Side-chain variants of a nanobody against Paenibacillus YjcQ

The surface of the Paenibacillus YjcQ protein covered by the nanobody was largely helical. It comprised a helix near the amino terminus, a nearby stretch where a helix gave way to a loop, and the carboxy-terminal end of the chain. All complexes described here were models, and every binding outcome was predicted from them rather than measured.

The target sequence was: MKIKKNEAIMYLILKYIEQEEDPEFRKIDVEKKDFHAALEKINEAGLATNITFSRGSLLHRIKVAFTNGSRLTQAGRYFITDFESRVD

The starting nanobody sequence was: DVQLVESGGGLVQPGGSLRLSCAASGFRFIVYTMGWFRQAPGKEREFIGTILPVNGNTWYAVSEKGRFTISRDNSKNTLYLQMNSLRPEDTAVYYCARAALLSLGGDYDYWGQGTLVTVSS

In silico complex, binder last:
Amino acid sequence: MKIKKNEAIMYLILKYIEQEEDPEFRKIDVEKKDFHAALEKINEAGLATNITFSRGSLLHRIKVAFTNGSRLTQAGRYFITDFESRVD
Amino acid sequence: DVQLVESGGGLVQPGGSLRLSCAASGFRFIVYTMGWFRQAPGKEREFIGTILPVNGNTWYAVSEKGRFTISRDNSKNTLYLQMNSLRPEDTAVYYCARAALLSLGGDYDYWGQGTLVTVSS
Repeated sequence: MKIKKNEAIMYLILKYIEQEEDPEFRKIDVEKKDFHAALEKINEAGLATNITFSRGSLLHRIKVAFTNGSRLTQAGRYFITDFESRVD
Repeated sequence: DVQLVESGGGLVQPGGSLRLSCAASGFRFIVYTMGWFRQAPGKEREFIGTILPVNGNTWYAVSEKGRFTISRDNSKNTLYLQMNSLRPEDTAVYYCARAALLSLGGDYDYWGQGTLVTVSS
């Protein structure tokens, strides 16, 4: 099964969180919009805690995301394990 | 088992072009930084360039600027090295390598067996 780009970005973010390092779009070398989208999915799916977004009043676009103090949930650990078990 | 298998080497005339491939298996290719290296007879292994995961941004050793292009096809788990304007001093065994997870380069943990490129008139 081919891995979609957003799942790969989510995985990398979660690995940074697992290592207690701040994930940043520059560390993963992706565009800010794709980083924010992946982080939003992580938050919506409950894969990590303590994720905060600041949004603009127009279009509700994410301006800033904060992950300091983020921790993996059990769901986040399962996501990582499941992702890693699907080798090509 | 992590495997990296290079192919596409051979004999080419000076000024010619060659594209090398590196088939990756046994790991989630899209999330790893990959690199190309070469080793000429009697010399130490030389870094050529690196390609980052996901979006595939690249950077190259200063000596290779402009002649070599690294690319990846994440749907085929394949890394490529396009070599143009080849010279006799490019004669070497070429290796692909995988960087450790979350590394941007410098920490390569798996290597292929190499493919020989000979540039001769």

Residues were numbered sequentially along each chain, without an antibody numbering scheme. Each step edited the nanobody's binding loops (CDR1, CDR2 or CDR3) and was compared with the baseline, the best design up to that point.

The first step put glycine in place of Val54, a CDR2 residue that rested against target Lys5, Ile9 and Val30. The edit was expected to reduce affinity greatly. No reliable binding arrangement emerged, possibly because glycine left this small nonpolar patch uncovered.

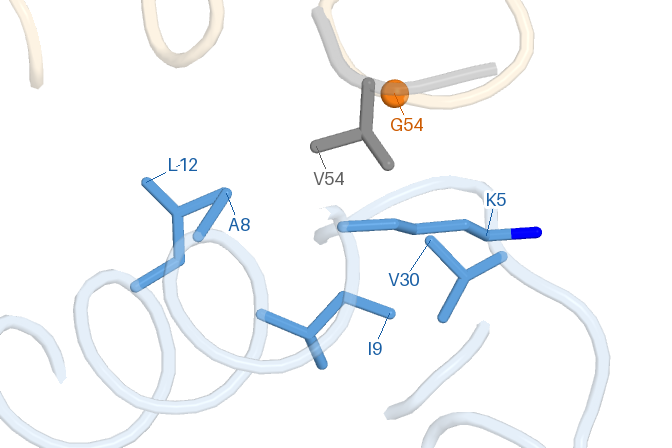
Glycine in place of binder Val54 near target Lys5, Ile9 and Val30, overlaid on the baseline pose, with the old side chain gray, the new residue orange and target residues blue. The close-ups each come from a single predicted structure, whose polar contacts are dashed; the text follows the consensus of the predictions, so the two can differ.

The second step placed leucine in place of Asn55, which hydrogen-bonded to target Lys5 and the Asp29 backbone and touched Val30. This was computed to be strongly unfavorable. The binder could not be positioned with confidence, and leucine's inability to form those hydrogen bonds was a likely cause.

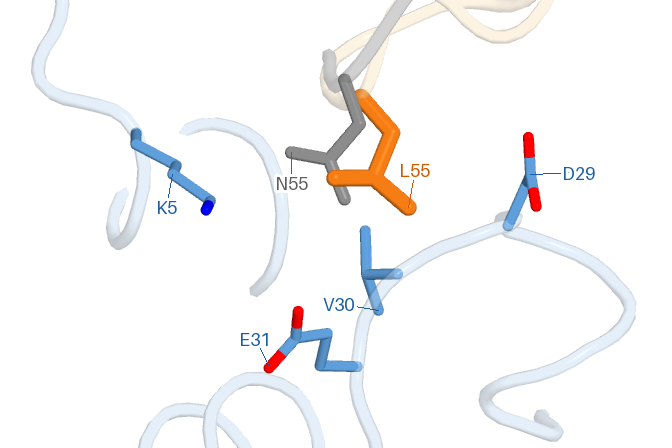
Leucine in place of binder Asn55, overlaid on the baseline pose near target Lys5, Asp29 and Val30.

The third step combined methionine in place of Phe27, which grazed target Val87 and Asp88, with glycine in place of Leu102, which lay against target Lys15 and Tyr16. A large reduction in affinity was expected. The model gave no dependable pose. Loss of the leucine's packing seemed the likelier explanation, although the edits were not separated.

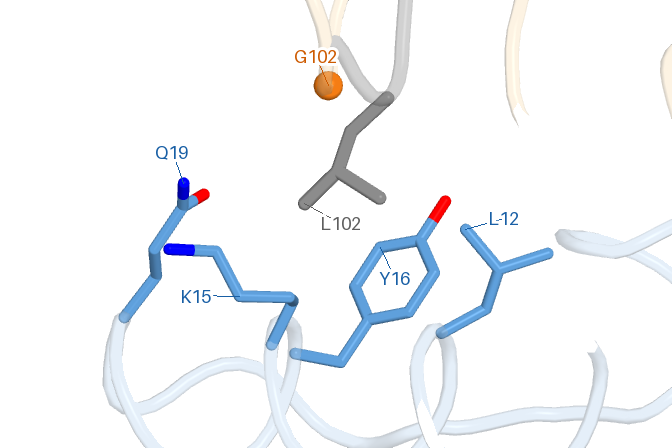
Glycine in place of binder Leu102, overlaid on the baseline pose near target Lys15 and Tyr16.

The fourth step introduced leucine in place of Arg28 and arginine in place of Leu104. In CDR1, Arg28 had contacted target Phe83, Arg86 and Val87, hydrogen-bonding to the backbone of Phe83 and Arg86; in CDR3, Leu104 had only brushed target Lys27. The pair was expected to enhance affinity and entered the baseline. Leu28 packed against target Phe83, Glu84, Arg86 and Val87, while Arg104 hydrogen-bonded to the backbone of target Arg26 and Lys27. Removing a positive charge beside target Arg86 may have helped, as may the new bonds, but neither edit could be credited alone.

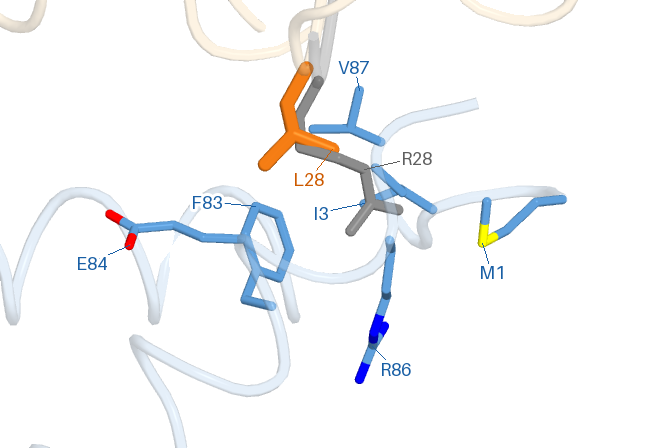
Leucine in place of binder Arg28, with target Phe83, Glu84, Arg86 and Val87.

The fifth step put serine in place of Leu52, which lay against target Asp29 from CDR2. The edit was computed to be favorable and was carried forward. Ser52 kept that contact and added a hydrogen bond to Asp29. Binder Asn57 gained a bond to the same residue's backbone, and binder Pro53 met target Leu12. Binder Arg104 exchanged its backbone bond to target Lys27 for packing, and binder Asn55 lost contact with target Val30. A small residue probably suited the charged aspartate better than a bulky hydrocarbon did.

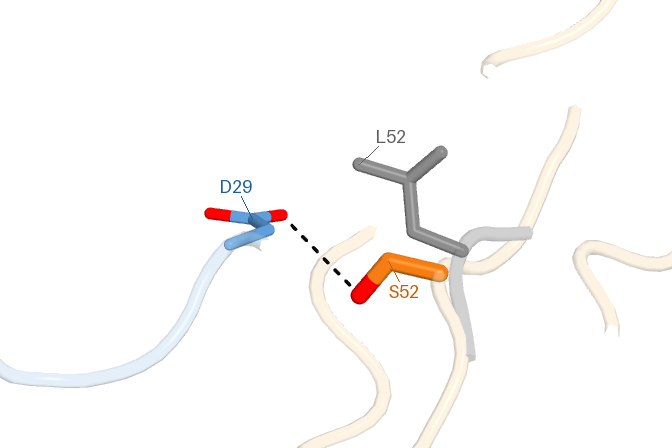
Serine in place of binder Leu52, beside target Asp29.

The sixth step paired tryptophan in place of Val31 with glutamate in place of Arg104. The CDR1 valine had sat among target Ala8, Tyr11, Leu12 and Phe83, and the arginine against target Lys27. Together the edits were computed to be highly unfavorable. No trustworthy complex was obtained; the large indole ring may have crowded the valine's site, and the glutamate's part was unresolved.

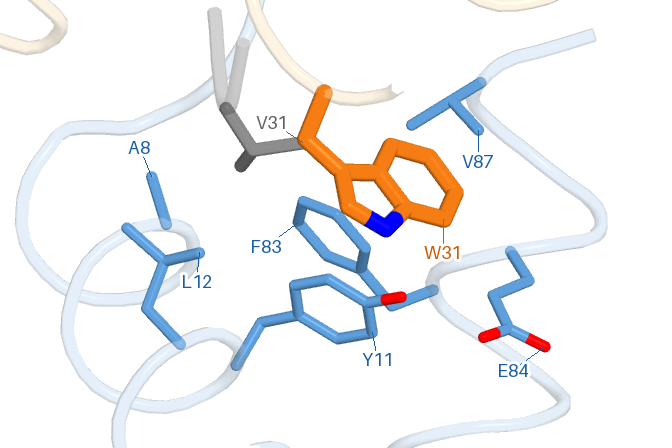
Tryptophan in place of binder Val31, with target Ala8, Tyr11, Leu12 and Phe83.

In the seventh step, leucine in place of Ile30, which touched target Ile3 and Ala8, accompanied glutamine in place of Arg104, the neighbor of target Lys27. The combination was expected to reduce affinity sharply. Leu30 retained only target Ile3, and Gln104 merely skimmed target Tyr16 and Lys27. Binder Leu28, Pro53 and Leu101 also parted from target Arg86, Leu12 and Tyr11, respectively, suggesting a broad loosening that either edit could have caused.

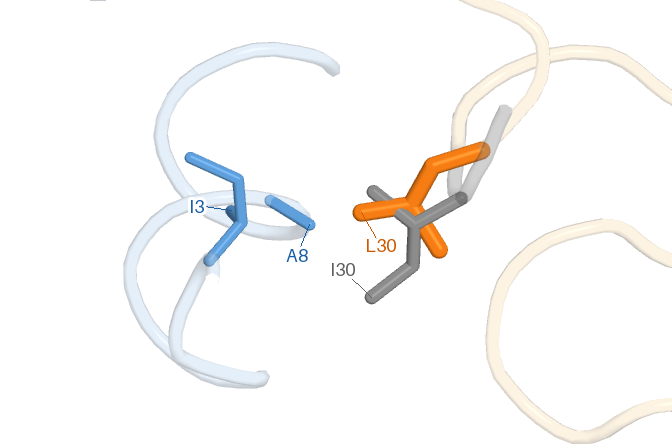
Leucine in place of binder Ile30, with target Ile3 and Ala8.

The eighth step again used leucine in place of Ile30, beside target Ile3 and Ala8, now with glycine in place of Asn55, which hydrogen-bonded to target Lys5. This variant was computed to be unfavorable. Leu30 preserved the isoleucine's contacts, but Gly55 made no lasting contact and binder Pro53 left target Leu12. The missing Lys5 bond was a plausible reason, consistent with the second step, though Leu30 may have contributed.

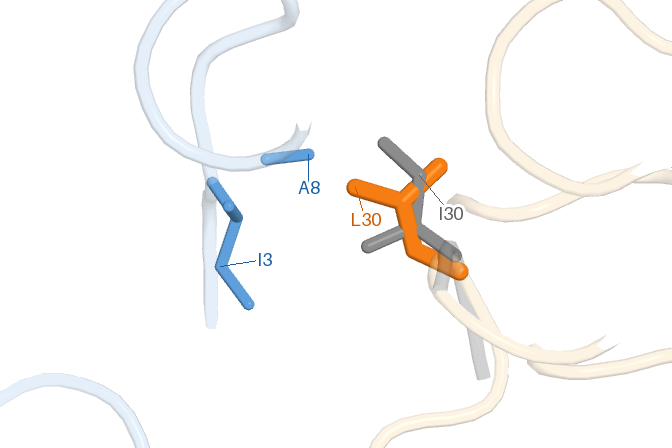
Target Ile3 and Ala8 beside leucine in place of binder Ile30.

The ninth step tested tryptophan in place of Val31 alone, at the site lined by target Ala8, Tyr11, Leu12 and Phe83. It was expected to reduce affinity severely. The binder found no convincing pose, so tryptophan was sufficient for the predicted damage without the glutamate of the sixth step, presumably through its bulk.

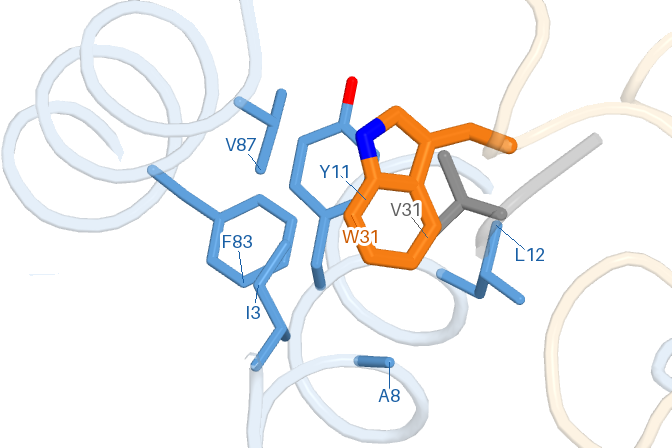
Tryptophan in place of binder Val31, among target Ile3, Ala8, Tyr11, Leu12, Phe83 and Val87.

The tenth step put tryptophan in place of Phe27, a CDR1 residue in only glancing contact with target Val87. The computed effect was unfavorable. Trp27 touched that valine just as lightly, while neighboring Leu28 lost its packing against target Arg86. The larger ring may have disturbed the loop, but its own contacts explained little.

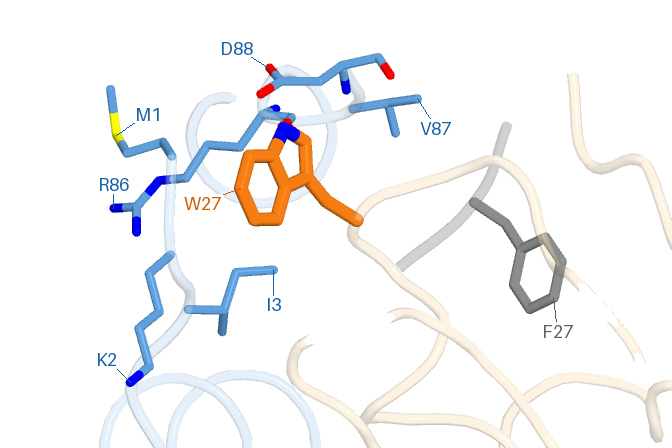
Tryptophan in place of binder Phe27 near target Arg86, Val87 and Asp88, with the baseline binder overlaid on the new pose.

The eleventh step introduced isoleucine in place of Pro53, which rested on target Leu12. The edit was expected to reduce affinity greatly. Ile53 kept that contact and also reached target Ile28, but binder Asn57 lost its bond to the target Asp29 backbone. Proline's ring restricts the backbone and may have held CDR2 in a shape that mattered more than added packing.

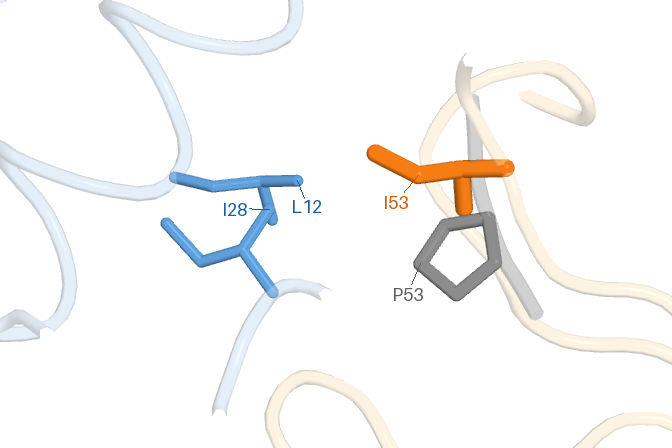
Isoleucine in place of binder Pro53, with target Leu12 and Ile28.

The twelfth step put glycine in place of Ser52, which touched and hydrogen-bonded to target Asp29. Affinity was expected to remain about the same, and serine stayed in the baseline. Gly52 scarcely reached the aspartate, and binder Asn57 lost its bond to that residue's backbone. The predicted gain in the fifth step therefore probably owed more to removing leucine than to adding these hydrogen bonds.

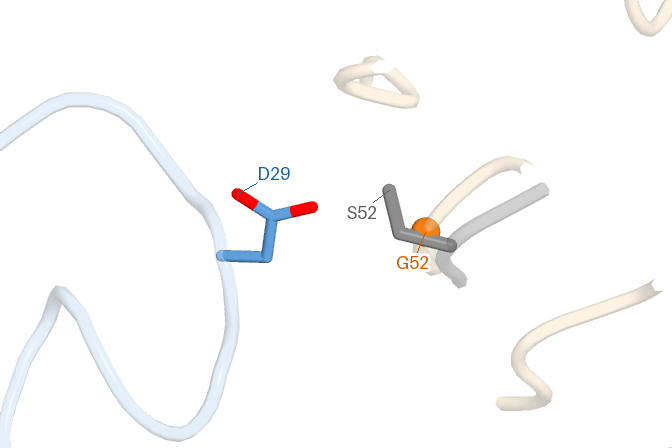
Glycine in place of binder Ser52, beside target Asp29.

The thirteenth step tried tyrosine in place of Leu101, a CDR3 residue packed against target Tyr11 and Lys15. This was computed to be strongly unfavorable. The pose was too uncertain to assign contacts, but the longer, rigid ring may not have fitted where leucine lay along the helix.

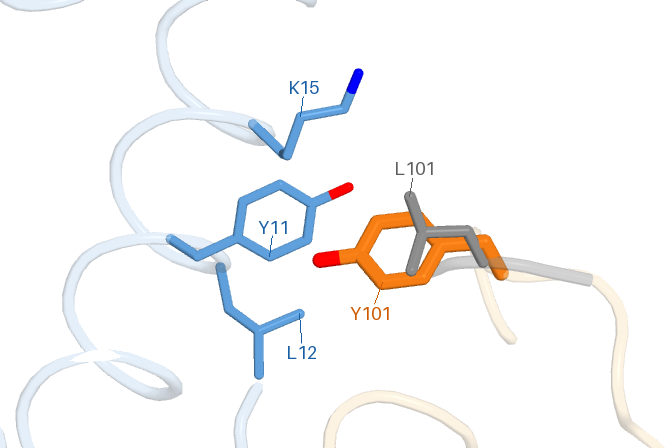
Tyrosine in place of binder Leu101, overlaid on the baseline pose near target Tyr11, Leu12 and Lys15.

The fourteenth step joined leucine in place of Val31 with alanine in place of Val54. The former valine had contacted target Ala8, Tyr11, Leu12 and Phe83, and the latter target Lys5, Ile9 and Val30. A steep reduction in affinity was expected. No reliable complex formed in the model, perhaps because one site was overfilled, the other underfilled, or both.

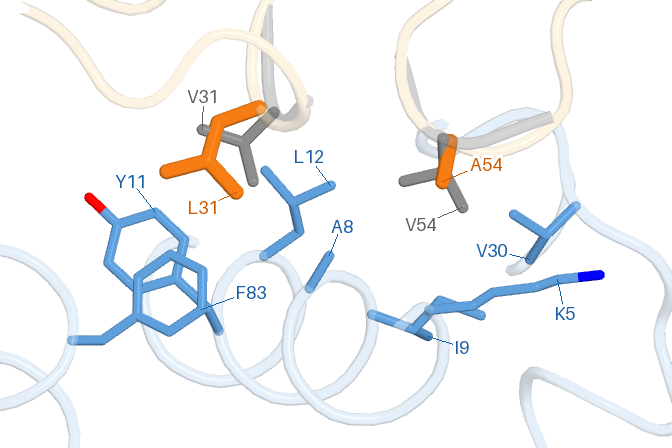
Leucine in place of binder Val31 and alanine in place of Val54, overlaid on the baseline pose near target Ala8, Ile9, Leu12, Val30 and Phe83.

The fifteenth step brought tyrosine in place of Asn57 and isoleucine in place of Leu102. The asparagine had lain against target Asp29, hydrogen-bonding to its side chain and backbone, while the leucine had covered target Lys15 and Tyr16. The pair was computed to be very unfavorable. The binder's placement became uncertain, and either disrupted polar contacts or the altered branching at position 102 could have been responsible.

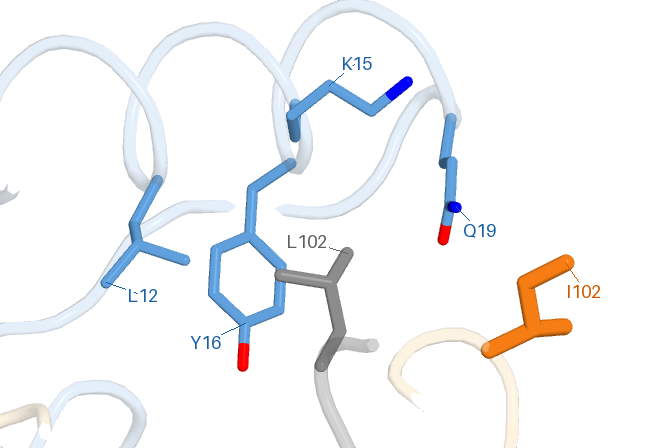
Isoleucine in place of binder Leu102, overlaid on the baseline pose near target Lys15 and Tyr16.

The sixteenth step isolated leucine in place of Val31, amid target Ala8, Tyr11, Leu12 and Phe83. The edit was expected to reduce affinity greatly. Leu31 touched the same residues, yet binder Pro53 lost target Leu12. Taken with the tryptophan result, this suggested a site so closely fitted that even one extra carbon and a shifted branch were poorly tolerated.

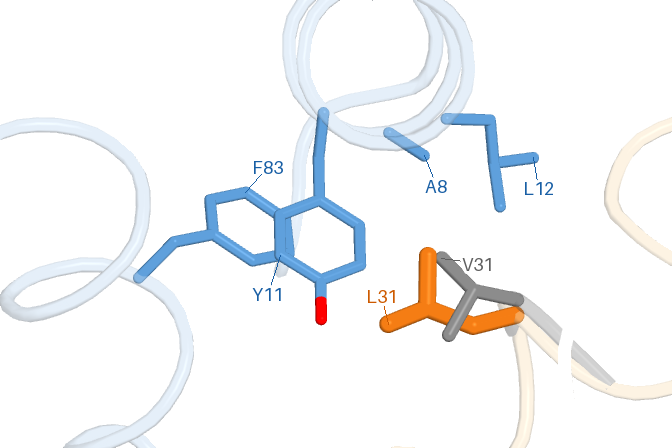
Leucine in place of binder Val31, with target Ala8, Tyr11, Leu12 and Phe83.

The seventeenth step put phenylalanine in place of Leu102, which met target Lys15 and Tyr16, and tryptophan in place of Arg104, which met target Lys27. The result was computed to be highly unfavorable. Both rings kept those contacts, and Phe102 added target Gln19. However, binder Leu101 lost target Tyr11 and Lys15, and binder Leu28 lost target Arg86. The added bulk may have lifted neighboring residues off the surface.

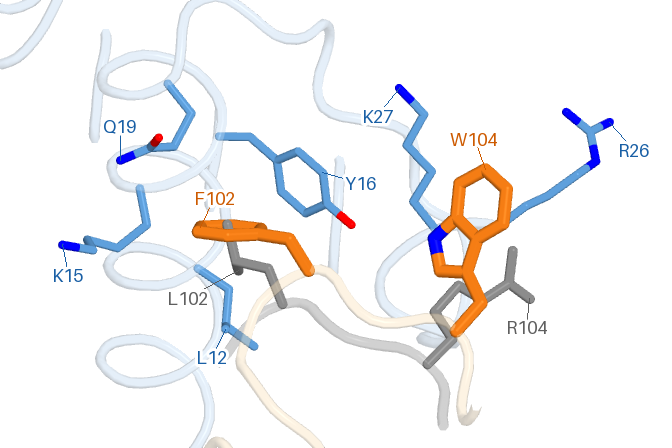
Phenylalanine in place of binder Leu102 and tryptophan in place of Arg104, with target Lys15, Tyr16, Gln19 and Lys27.

The eighteenth step combined alanine in place of Leu28, which contacted target Phe83, Glu84, Arg86 and Val87, with lysine in place of Ala100, which had no persistent target contact. The edits were computed to be roughly neutral and were not kept. Ala28 touched only target Phe83, and Lys100 remained unengaged. Unless the edits offset each other, extensive packing at position 28 appeared dispensable.

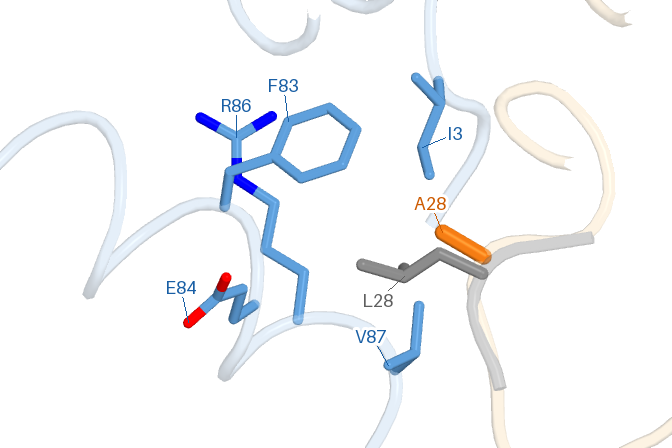
Alanine in place of binder Leu28, with target Phe83, Glu84, Arg86 and Val87.

The best design overall was the baseline set in the fifth step, carrying leucine in place of Arg28, serine in place of Leu52 and arginine in place of Leu104. Together these edits were expected to enhance affinity greatly over the start, although the interface was modeled with only moderate confidence.

Its sequence was: DVQLVESGGGLVQPGGSLRLSCAASGFLFIVYTMGWFRQAPGKEREFIGTISPVNGNTWYAVSEKGRFTISRDNSKNTLYLQMNSLRPEDTAVYYCARAALLSRGGDYDYWGQGTLVTVSS

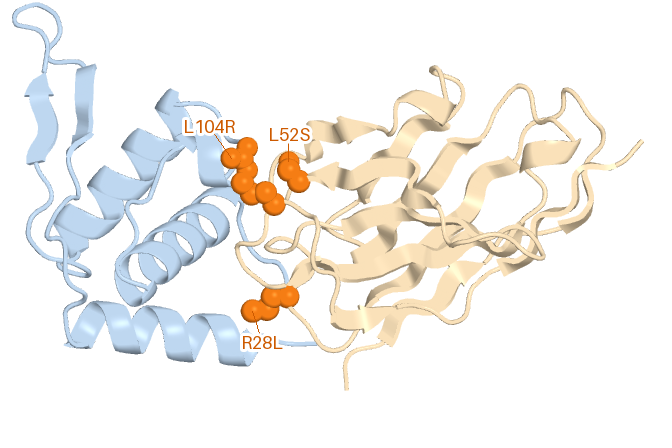
The whole final complex, with the target pale blue, the binder pale orange and the side chains that differ from the start as orange spheres.

The predictions favored a binder that met the target's amino-terminal helix with closely fitted aliphatic side chains. The clearest cases were binder Val31 among target Ala8, Tyr11, Leu12 and Phe83, binder Val54 against target Lys5, Ile9 and Val30, and binder Leu101 against target Tyr11 and Lys15. Binder Ile30 and Leu102 also appeared preferred, though only on the evidence of paired edits. In CDR2, the models favored proline at position 53, Asn55 bonded to target Lys5, and a small residue, serine or glycine, at position 52 beside target Asp29. Binder Asn57, bonded to that aspartate, was supported less directly.

With the same caution about paired edits, the predictions favored an uncharged residue at binder position 28, near target Arg86, and arginine at position 104. They argued against enlarging binder Val31, stripping the side chain from Val54, or placing leucine at positions 52 and 55, which faced charged target residues. Every variant that introduced an aromatic ring or enlarged one was computed to be unfavorable, so at the positions examined this surface appeared to reward matched size and polarity over added bulk.